The target is the large ribosomal subunit protein uL22 from the TACK group.

Target sequence: MPSFRYSLVEADKSRSAKASLREVRISPKHAVEVARFVKGLRIPEARERLEAVVKREIPVPFRRYRKKVPHRRGVEGFDSGRYPVKTARFFLRLISQLEANAEYKGLSPDRMRITGIVVHRGRKLKRYMPRAFGRATPRFETLTHVEALAVEEAG

Starting binder sequence: QKRDIELEYKPKKKGDYTEHLFRFIAPDGTTAEDLIEVAKEKAEEYGFEELLEVVEAAIEWAMEVINEYDDDEDVYVIVPDEGLEMQIIFVD

A model of the two together, with the target as the first chain:
């Protein structure tokens, strides 16, 4: 029983691949939830799930930090489900990059499992939106960084 | 300073597995070494000694990602095989 297997510590670099999204305009909170949604999946399984989210066929469970309702409902173990389609599309780009990097190293993406994901909340962009009185009001968009690690399973 | 680094650890049992939720709150300029030292200091007290190598690796990876960019507020690391999730929050 692999009770203390440490994939980040023991992973053979020759059997791993990384990919990243840099300074993308997606919510870091959505990115964390989507990362939880695909964590530990094989690359093809992660792609299928993300495609289903984009098509609004399955929702991504979102965790709630404050209880305003005395009971929990919806998707198993969560109060609500959402369709973060934009974030899922960016994660599909991440998966495609991961596959390409794996293939470049001679690995088989079909046998690779996502063993780590880092989501980094980056700087904010100031955006100005026109208003009825001709005044611009600042809006902030957070830039998000995501890095994923996948390792080819022994076989 | 290491005194200004807070570490929260929440183990959650899920059948035969435990999810290990880590949260650091640290001042700007905190290094990976500072975070790792705090983890080492708390590991026995909090009961995560067996995970310490993975915790250290996660910290190193998070800080490597942060150091590639010109700013940050939060970083999350998810390591599914160990059931580990880690958040590092930097405050002014």
């Amino acid at each position: 029983m692999p009770s203390f297997r440490y994939s980040l510590v023991e992973a053979d670099k020759s059997r791993s691949a990384k990919a990243s999204l840099r300074e993308v305009r997606i919510s870091p909170k959505h990115a964390v939830e989507v990362a939880r949604f695909v964590k530990g999946l094989r690359i093809p399984e992660a792609r299928e799930r993300l495609e289903a989210v984009v098509k609004r066929e399955i929702p991504v469970p979102f965790r709630r930090y404050r209880k305003k309702v005395p009971h929990r409902r919806g998707v198993e173990g969560f109060d609500s489900g959402r369709y973060p389609v934009k974030t899922a599309r960016f994660f599909l780009r991440l998966i495609s990059q991961l596959e390409a990097n794996a293939e470049y190293k001679g690995l088989s993406p079909d046998r690779m499992r996502i063993t780590g994901i880092v989501v980094h909340r980056g700087r904010k962009l100031k955006r100005y939106m026109p208003r009825a009185f001709g005044r611009a009001t600042p809006r902030f968009e957070t830039l998000t960084h995501v890095e994923a690690l996948a390792v080819e399973e022994a076989g | 300073q290491k005194r200004d680094i807070e570490l929260e650890y929440k183990p959650k049992k899920k059948g035969d597995y435990t999810e290990h939720l880590f949260r650091f709150i640290a001042p700007d300029g905190t290094t990976a070494e500072d975070l790792i030292e705090v983890a080492k200091e708390k590991a026995e007290e909090y009961g995560f000694e067996e995970l310490l190598e993975v915790v250290e690796a996660a910290i190193e990876w998070a800080m490597e990602v942060i150091n590639e960019y010109d700013d940050d507020e939060d970083v999350y690391v998810i390591v599914p095989d160990e059931g580990l999730e880690m958040q590092i929050i930097f405050v002014d």

All structures and effects on binding described here are computed predictions, not measurements.

## Round 1: V77L

V77L is predicted to be harmful, so the starting design remains the parent, the best design so far. Binder Val77, in strand 3, rests against target Val118. The leucine variant cannot be placed reliably on the target; its longer side chain may fit poorly where a compact, strand-favoring valine sits.

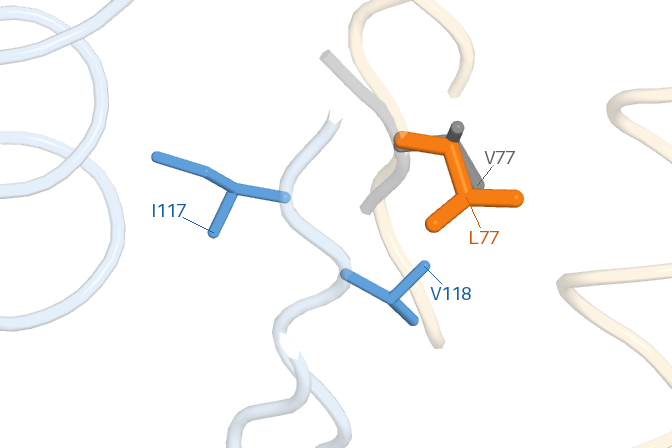
V77L overlaid on the parent's pose near target Ile117 and Val118, with the old side chain gray, the new one orange and target residues blue. Dashes in these pictures mark polar contacts in a single prediction; the description keeps to bonds found in a majority of the models.

## Round 2: V54I+W61V+V65W

V54I+W61V+V65W underperforms in silico and is dropped. On the parent's helix 2, Val54 touches target Tyr6, and Val65 meets target Val118 and His120. Binder Trp61 covers target Leu8, Gly116, Ile117, Val118 and Leu149 and hydrogen-bonds to Glu147. Valine could hardly fill that footprint, but the variant has no dependable pose, and the three effects cannot be separated.

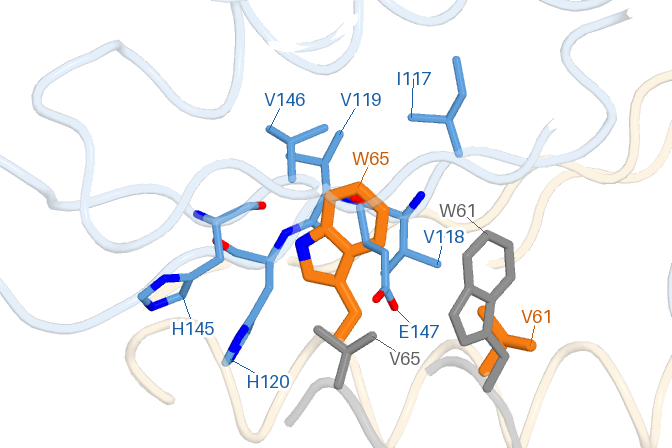
W61V and V65W on the parent's pose, near target Val118, His120 and Glu147.

## Round 3: E73V+Y76E+V79G

With E73V+Y76E+V79G, the design is expected to be a weaker binder, and the parent stays. Binder Glu73, Tyr76 and Val79 contact target Arg121, Val32 and Leu8, respectively, and the Tyr76 backbone pairs with target Val119. The variant's placement is uncertain. A charge beside nonpolar Val32 and a flexible glycine in strand 3 are both plausible costs.

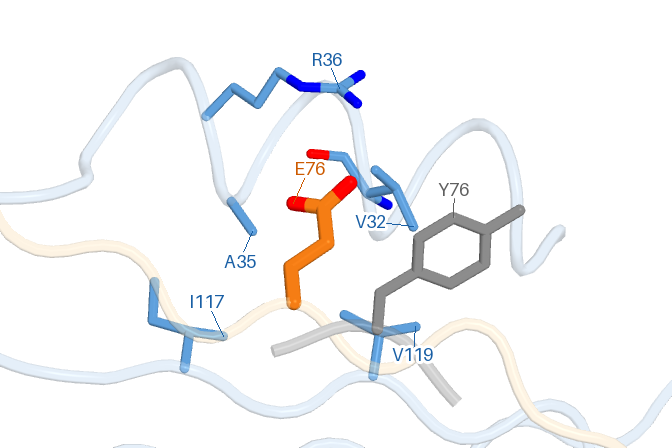
Y76E on the parent's pose, near target Val32, Arg36 and Val119.

## Round 4: V75M

V75M is predicted to be harmful and is not kept. Binder Val75 lies against target His120, whereas the methionine variant finds no convincing pose. As at position 77, giving up a β-branched residue may unsettle the strand that pairs with the target.

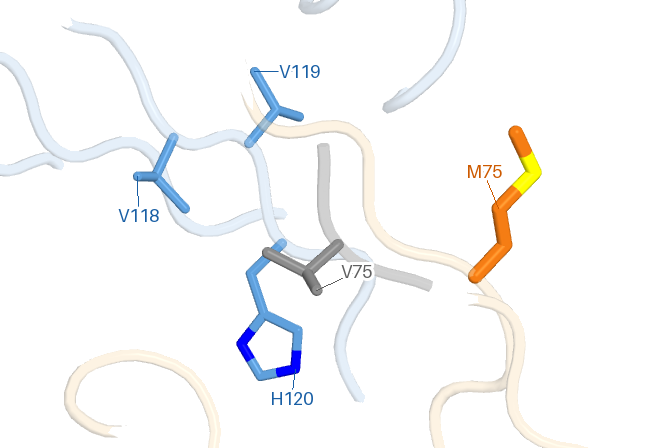
V75M on the parent's pose, beside target Val118, Val119 and His120.

## Round 5: A62S+Y69S+E73F

In silico, A62S+Y69S+E73F underperforms, leaving the parent in place. Binder Ala62 has no consistent target contact, but Tyr69 lies against target Arg22, His120 and His145, and Glu73 against target Arg121. Losing the tyrosine ring is a reasonable suspect, although the variant's contacts cannot be trusted and no substitution is isolated here.

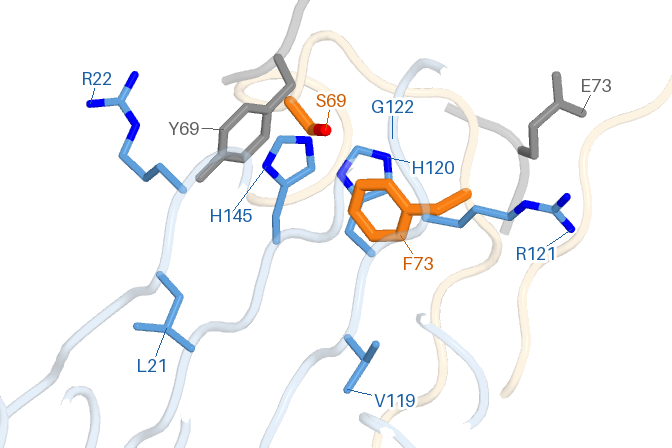
E73F and Y69S on the parent's pose, near target Arg22, His120, Arg121 and His145.

## Round 6: D72E

D72E is predicted to be harmless, but it offers no gain and is not adopted. Either acid in this binder loop only grazes target His120, which probably explains the tolerance. Elsewhere, binder Glu82 loses a hydrogen bond to the backbone of target Ser7, at no evident cost.

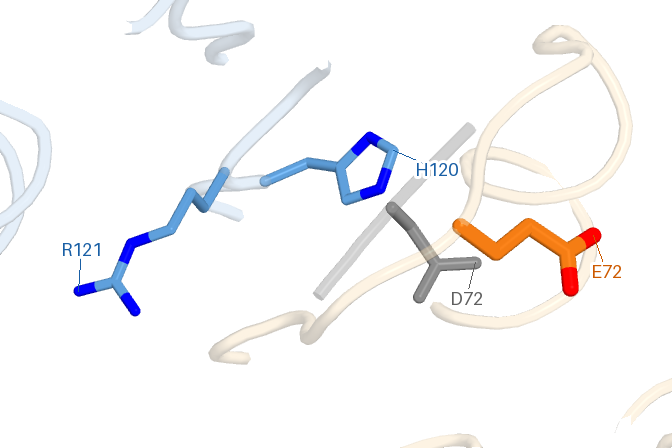
D72E beside target His120 and Arg121.

## Round 7: D28K

D28K outperforms the parent in silico by a wide margin and becomes the new parent. Neither aspartate nor lysine at this loop position keeps contact with the target. Elsewhere, binder Val54 and Glu82 stop packing against target Tyr6, and Glu82 loses its hydrogen bond to the backbone of target Ser7.

These contacts do not explain the gain. The charge reversal might act through the binder's own fold, but that is conjecture.

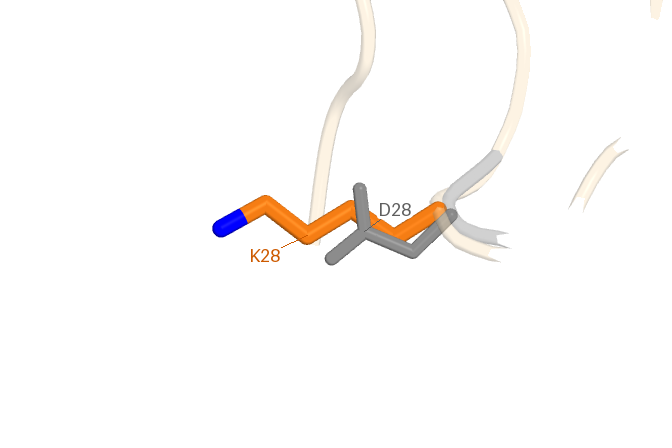
D28K, with no target residue close enough to be drawn.

## Round 8: D74P

D74P is expected to give a much weaker binder and is rejected. Binder Asp74, in strand 3, holds target Arg121 through packing, a salt bridge and a hydrogen bond between backbones. Proline has neither a negative charge nor a backbone NH, and its ring tends to distort strands. It probably disrupts this pairing, though no reliable pose is available to show it.

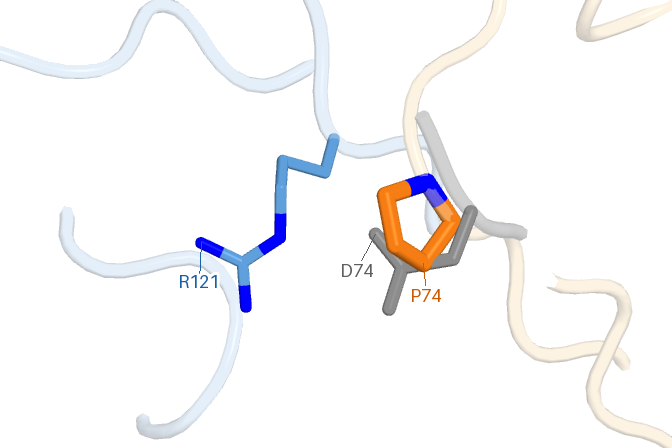
D74P on the parent's pose, next to target Arg121.

## Round 9: E82Y

E82Y is predicted to be helpful and is carried forward with D28K. In the parent, loop residue Glu82 leans on target Ser7, while the tyrosine makes no persistent target contact. No new interaction accounts for the improvement.

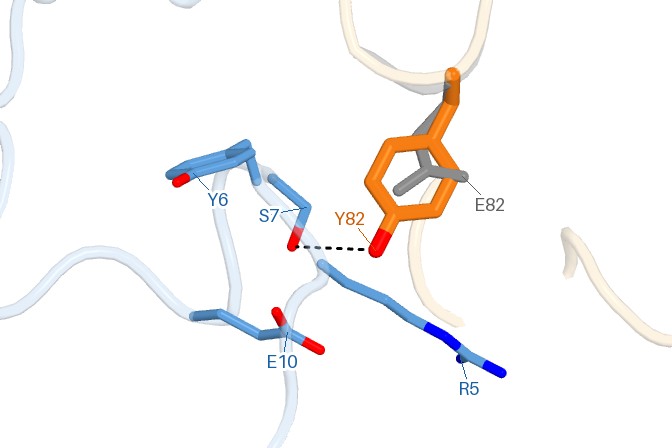
E82Y with target Arg5, Tyr6, Ser7 and Glu10.

## Round 10: I66A

I66A underperforms in silico, so isoleucine stays. Both side chains reach from binder helix 2 to target His120. Alanine offers much less nonpolar surface, which suggests that a contact can survive a substitution and still contribute less.

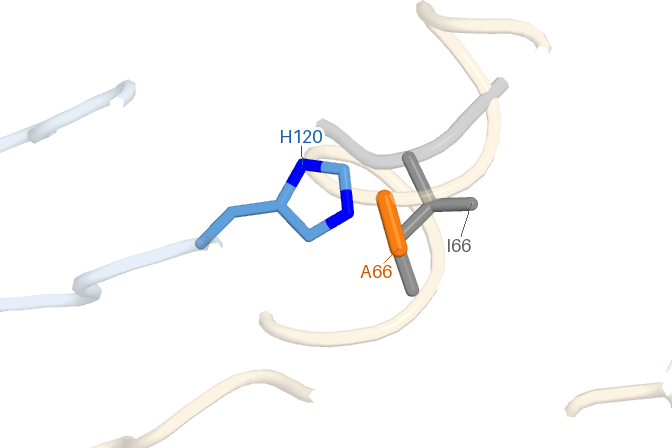
I66A beside target His120.

## Round 11: V65L+Y69Q+D81I

V65L+Y69Q+D81I is predicted to be very harmful and is discarded. In the parent, Val65 touches target Val118 and His120, Tyr69 lies against target His120 and His145, and Asp81 forms a salt bridge with target Arg113. The variant reshapes a packing residue, removes an aromatic ring and deletes a charge. With its placement unresolved, any of these could be responsible.

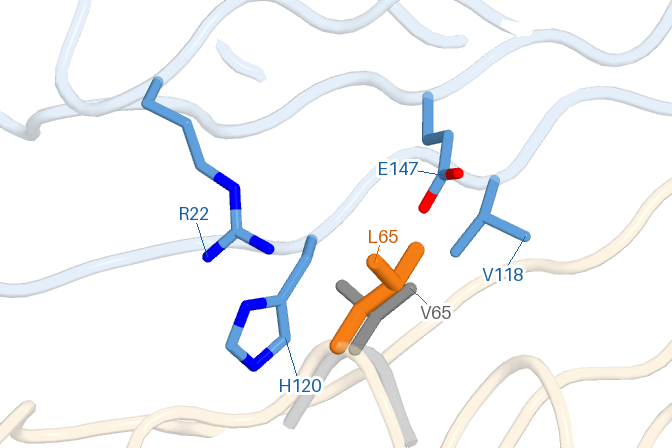
V65L with target Arg22, Val118, His120 and Glu147.

## Round 12: L21E+E68Q+Y76V

L21E+E68Q+Y76V is expected to make a stronger binder, and all three substitutions enter the parent. In binder strand 2, Leu21 has no stable target contact, whereas Glu21 forms a salt bridge with target Arg63. Binder Gln68 replaces a salt bridge to target Arg22 with a hydrogen bond. Val76 keeps the tyrosine's contact with target Val32 and its backbone pairing with Val119.

Salt bridges from binder Asp81 to target Arg113 and from binder Glu85 to target Lys39 disappear. The new charge pair and valine's preference for strands may outweigh those losses, but the credit belongs to the set.

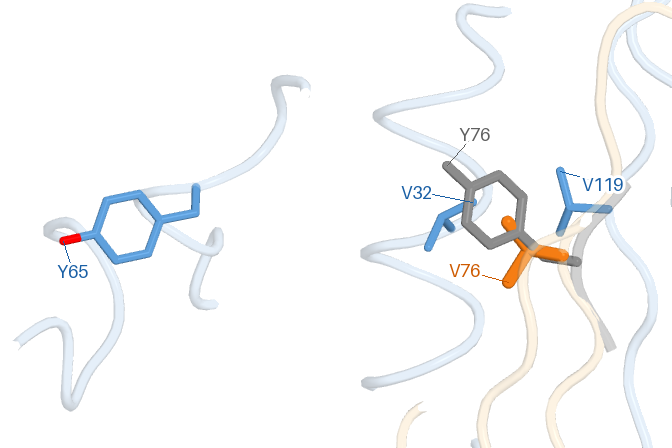
Y76V with target Val32, Tyr65 and Val119.

## Round 13: E21R+V54T+I78R

E21R+V54T+I78R underperforms severely in silico, and the parent is retained. Binder Glu21 pairs with target Arg63, while Val54 has no regular target contact. Binder Ile78 nestles against target Ala35 and Lys39 and pairs its backbone with Ile117. The variant has no credible pose, but both new arginines would sit near positive target residues, so repulsion is a likely contributor.

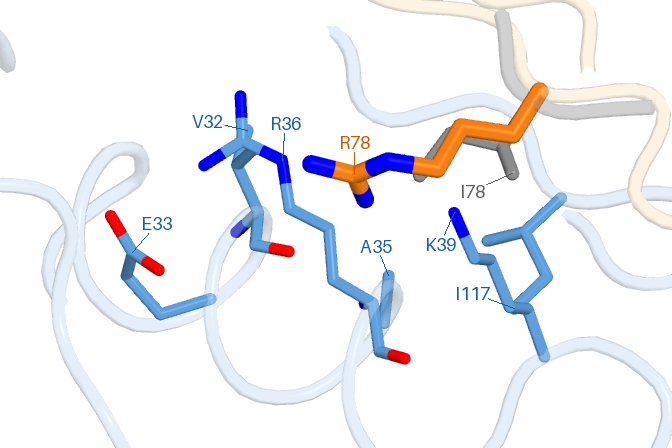
I78R on the parent's pose, near target Ala35, Arg36, Lys39 and Ile117.

## Round 14: V76M

V76M is predicted to be harmful, and valine is kept. Methionine preserves both the contact with target Val32 and the backbone bond to Val119. Binder Val65 even regains its contact with target His120, and Asp81 and Glu85 recover salt bridges to target Arg113 and Lys39. The contacts therefore leave the decline unexplained; valine may simply support the strand better.

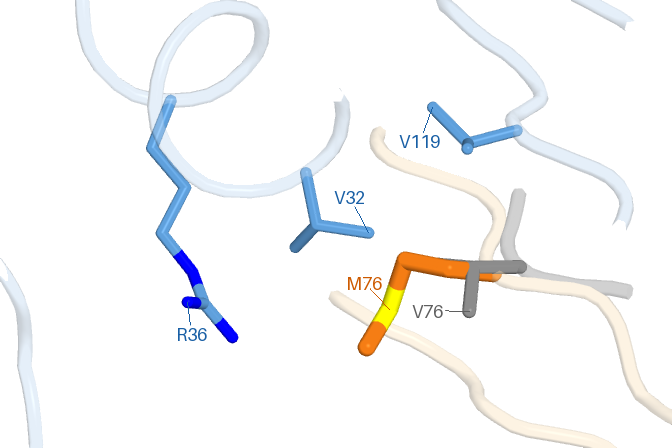
V76M with target Val32, Arg36 and Val119.

## Round 15: D74E

D74E performs about as well as the parent in silico, so Asp74 remains. Glutamate reproduces the packing, salt bridge and backbone hydrogen bond with target Arg121. Taken with D74P, this suggests that side-chain length is negotiable here when the charge and an ordinary backbone are preserved.

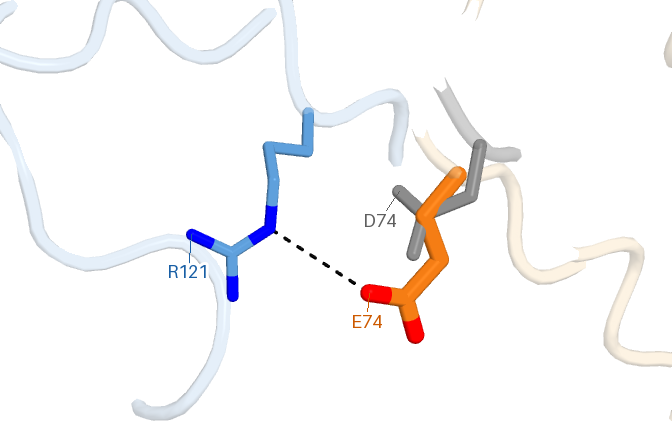
D74E next to target Arg121.

## Round 16: Y69S

Y69S is expected to bind far more weakly and is set aside. Binder Tyr69 hydrogen-bonds to target Arg22 and presses against His120 and His145, whereas serine only brushes His120. Binder Asp71 also loses contact with target Gly122, and a new salt bridge from Glu73 to target Arg121 does not compensate. This lone substitution supports the suspicion from round 5 that the tyrosine's bulk and reach matter.

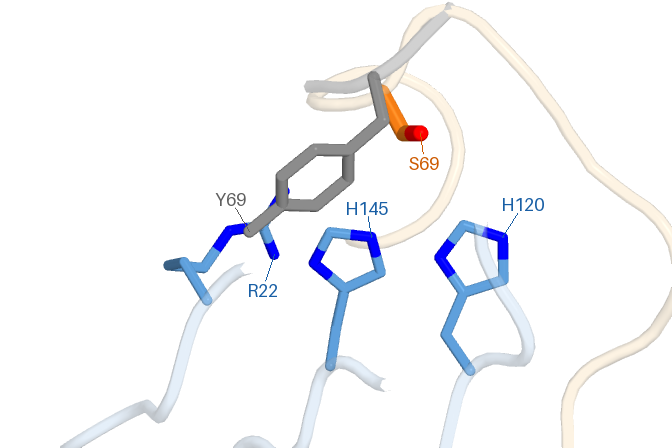
Y69S with target Arg22, His120 and His145.

## Round 17: A57E+V76E+I78S

A57E+V76E+I78S is predicted to be strongly harmful, and the parent stands. Binder Ala57 touches target Val9, Val76 meets target Val32, and Ile78 meets target Ala35 and Lys39. Putting charged or polar groups into these largely nonpolar contacts probably costs packing and hydration. The variant cannot be positioned with confidence, and each substitution's share is unknown.

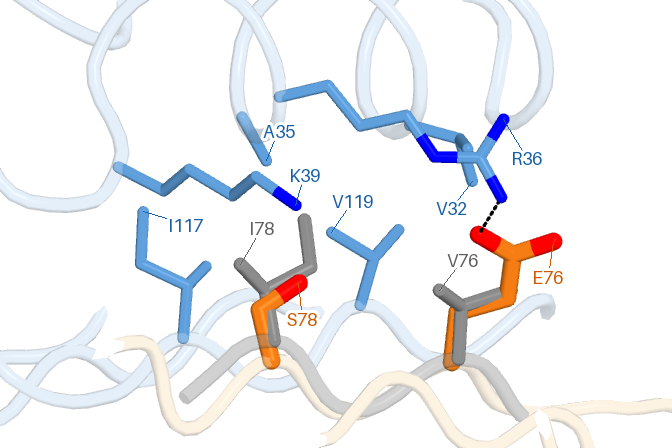
I78S and V76E on the parent's pose, near target Val32, Ala35, Arg36 and Lys39.

## The best design and what the target wants

The best design is the parent from round 12, carrying L21E+D28K+E68Q+Y76V+E82Y. It far outperforms the starting design in silico, and its interface is predicted with confidence.

Final binder sequence: QKRDIELEYKPKKKGDYTEHEFRFIAPKGTTAEDLIEVAKEKAEEYGFEELLEVVEAAIEWAMEVINQYDDDEDVVVIVPDYGLEMQIIFVD

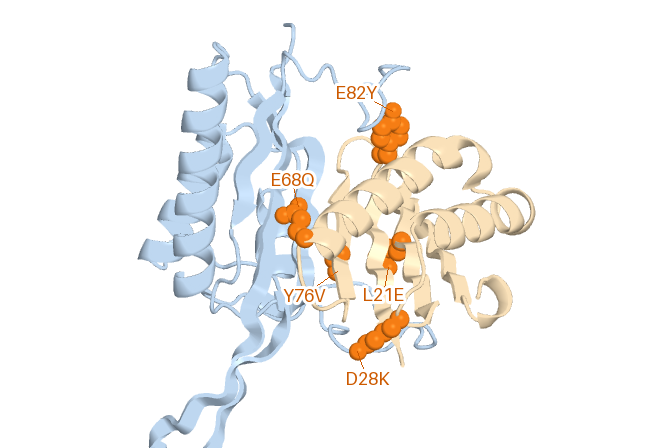
The whole final complex, with the target pale blue, the binder pale orange and side chains that differ from the start as orange spheres.

The predictions favor a binder that pairs a strand with the target's, joining the backbones of binder positions 74, 76 and 78 to target Arg121, Val119 and Ile117. Either acidic residue suits position 74. Nonpolar, β-branched side chains suit the stretch that follows: valine is preferred to methionine at 75 and 76 and to leucine at 77. Support for binder Ile78 and Val79 comes only from their contacts and from combined substitutions.

Beside that strand, the predictions favor substantial side chains on the target's sheet. Binder Tyr69, against target His120 and His145, has the clearest support, and isoleucine is preferred to alanine at 66. Binder Trp61 covers a broad patch around target Val118, though it is never changed alone. Acidic binder residues at 21 and 85 complement target Arg63, with Glu85 also reaching target Arg36. Binder Lys28 and Tyr82 are favored too, for reasons the contacts do not reveal.

The changes to avoid, on these predictions, are proline at binder position 74, long flexible replacements for the strand's valines, and small residues at 66 or 69. The combined substitutions argue more tentatively against polar groups in the nonpolar contacts and against positive charges facing target Lys39 or Arg63.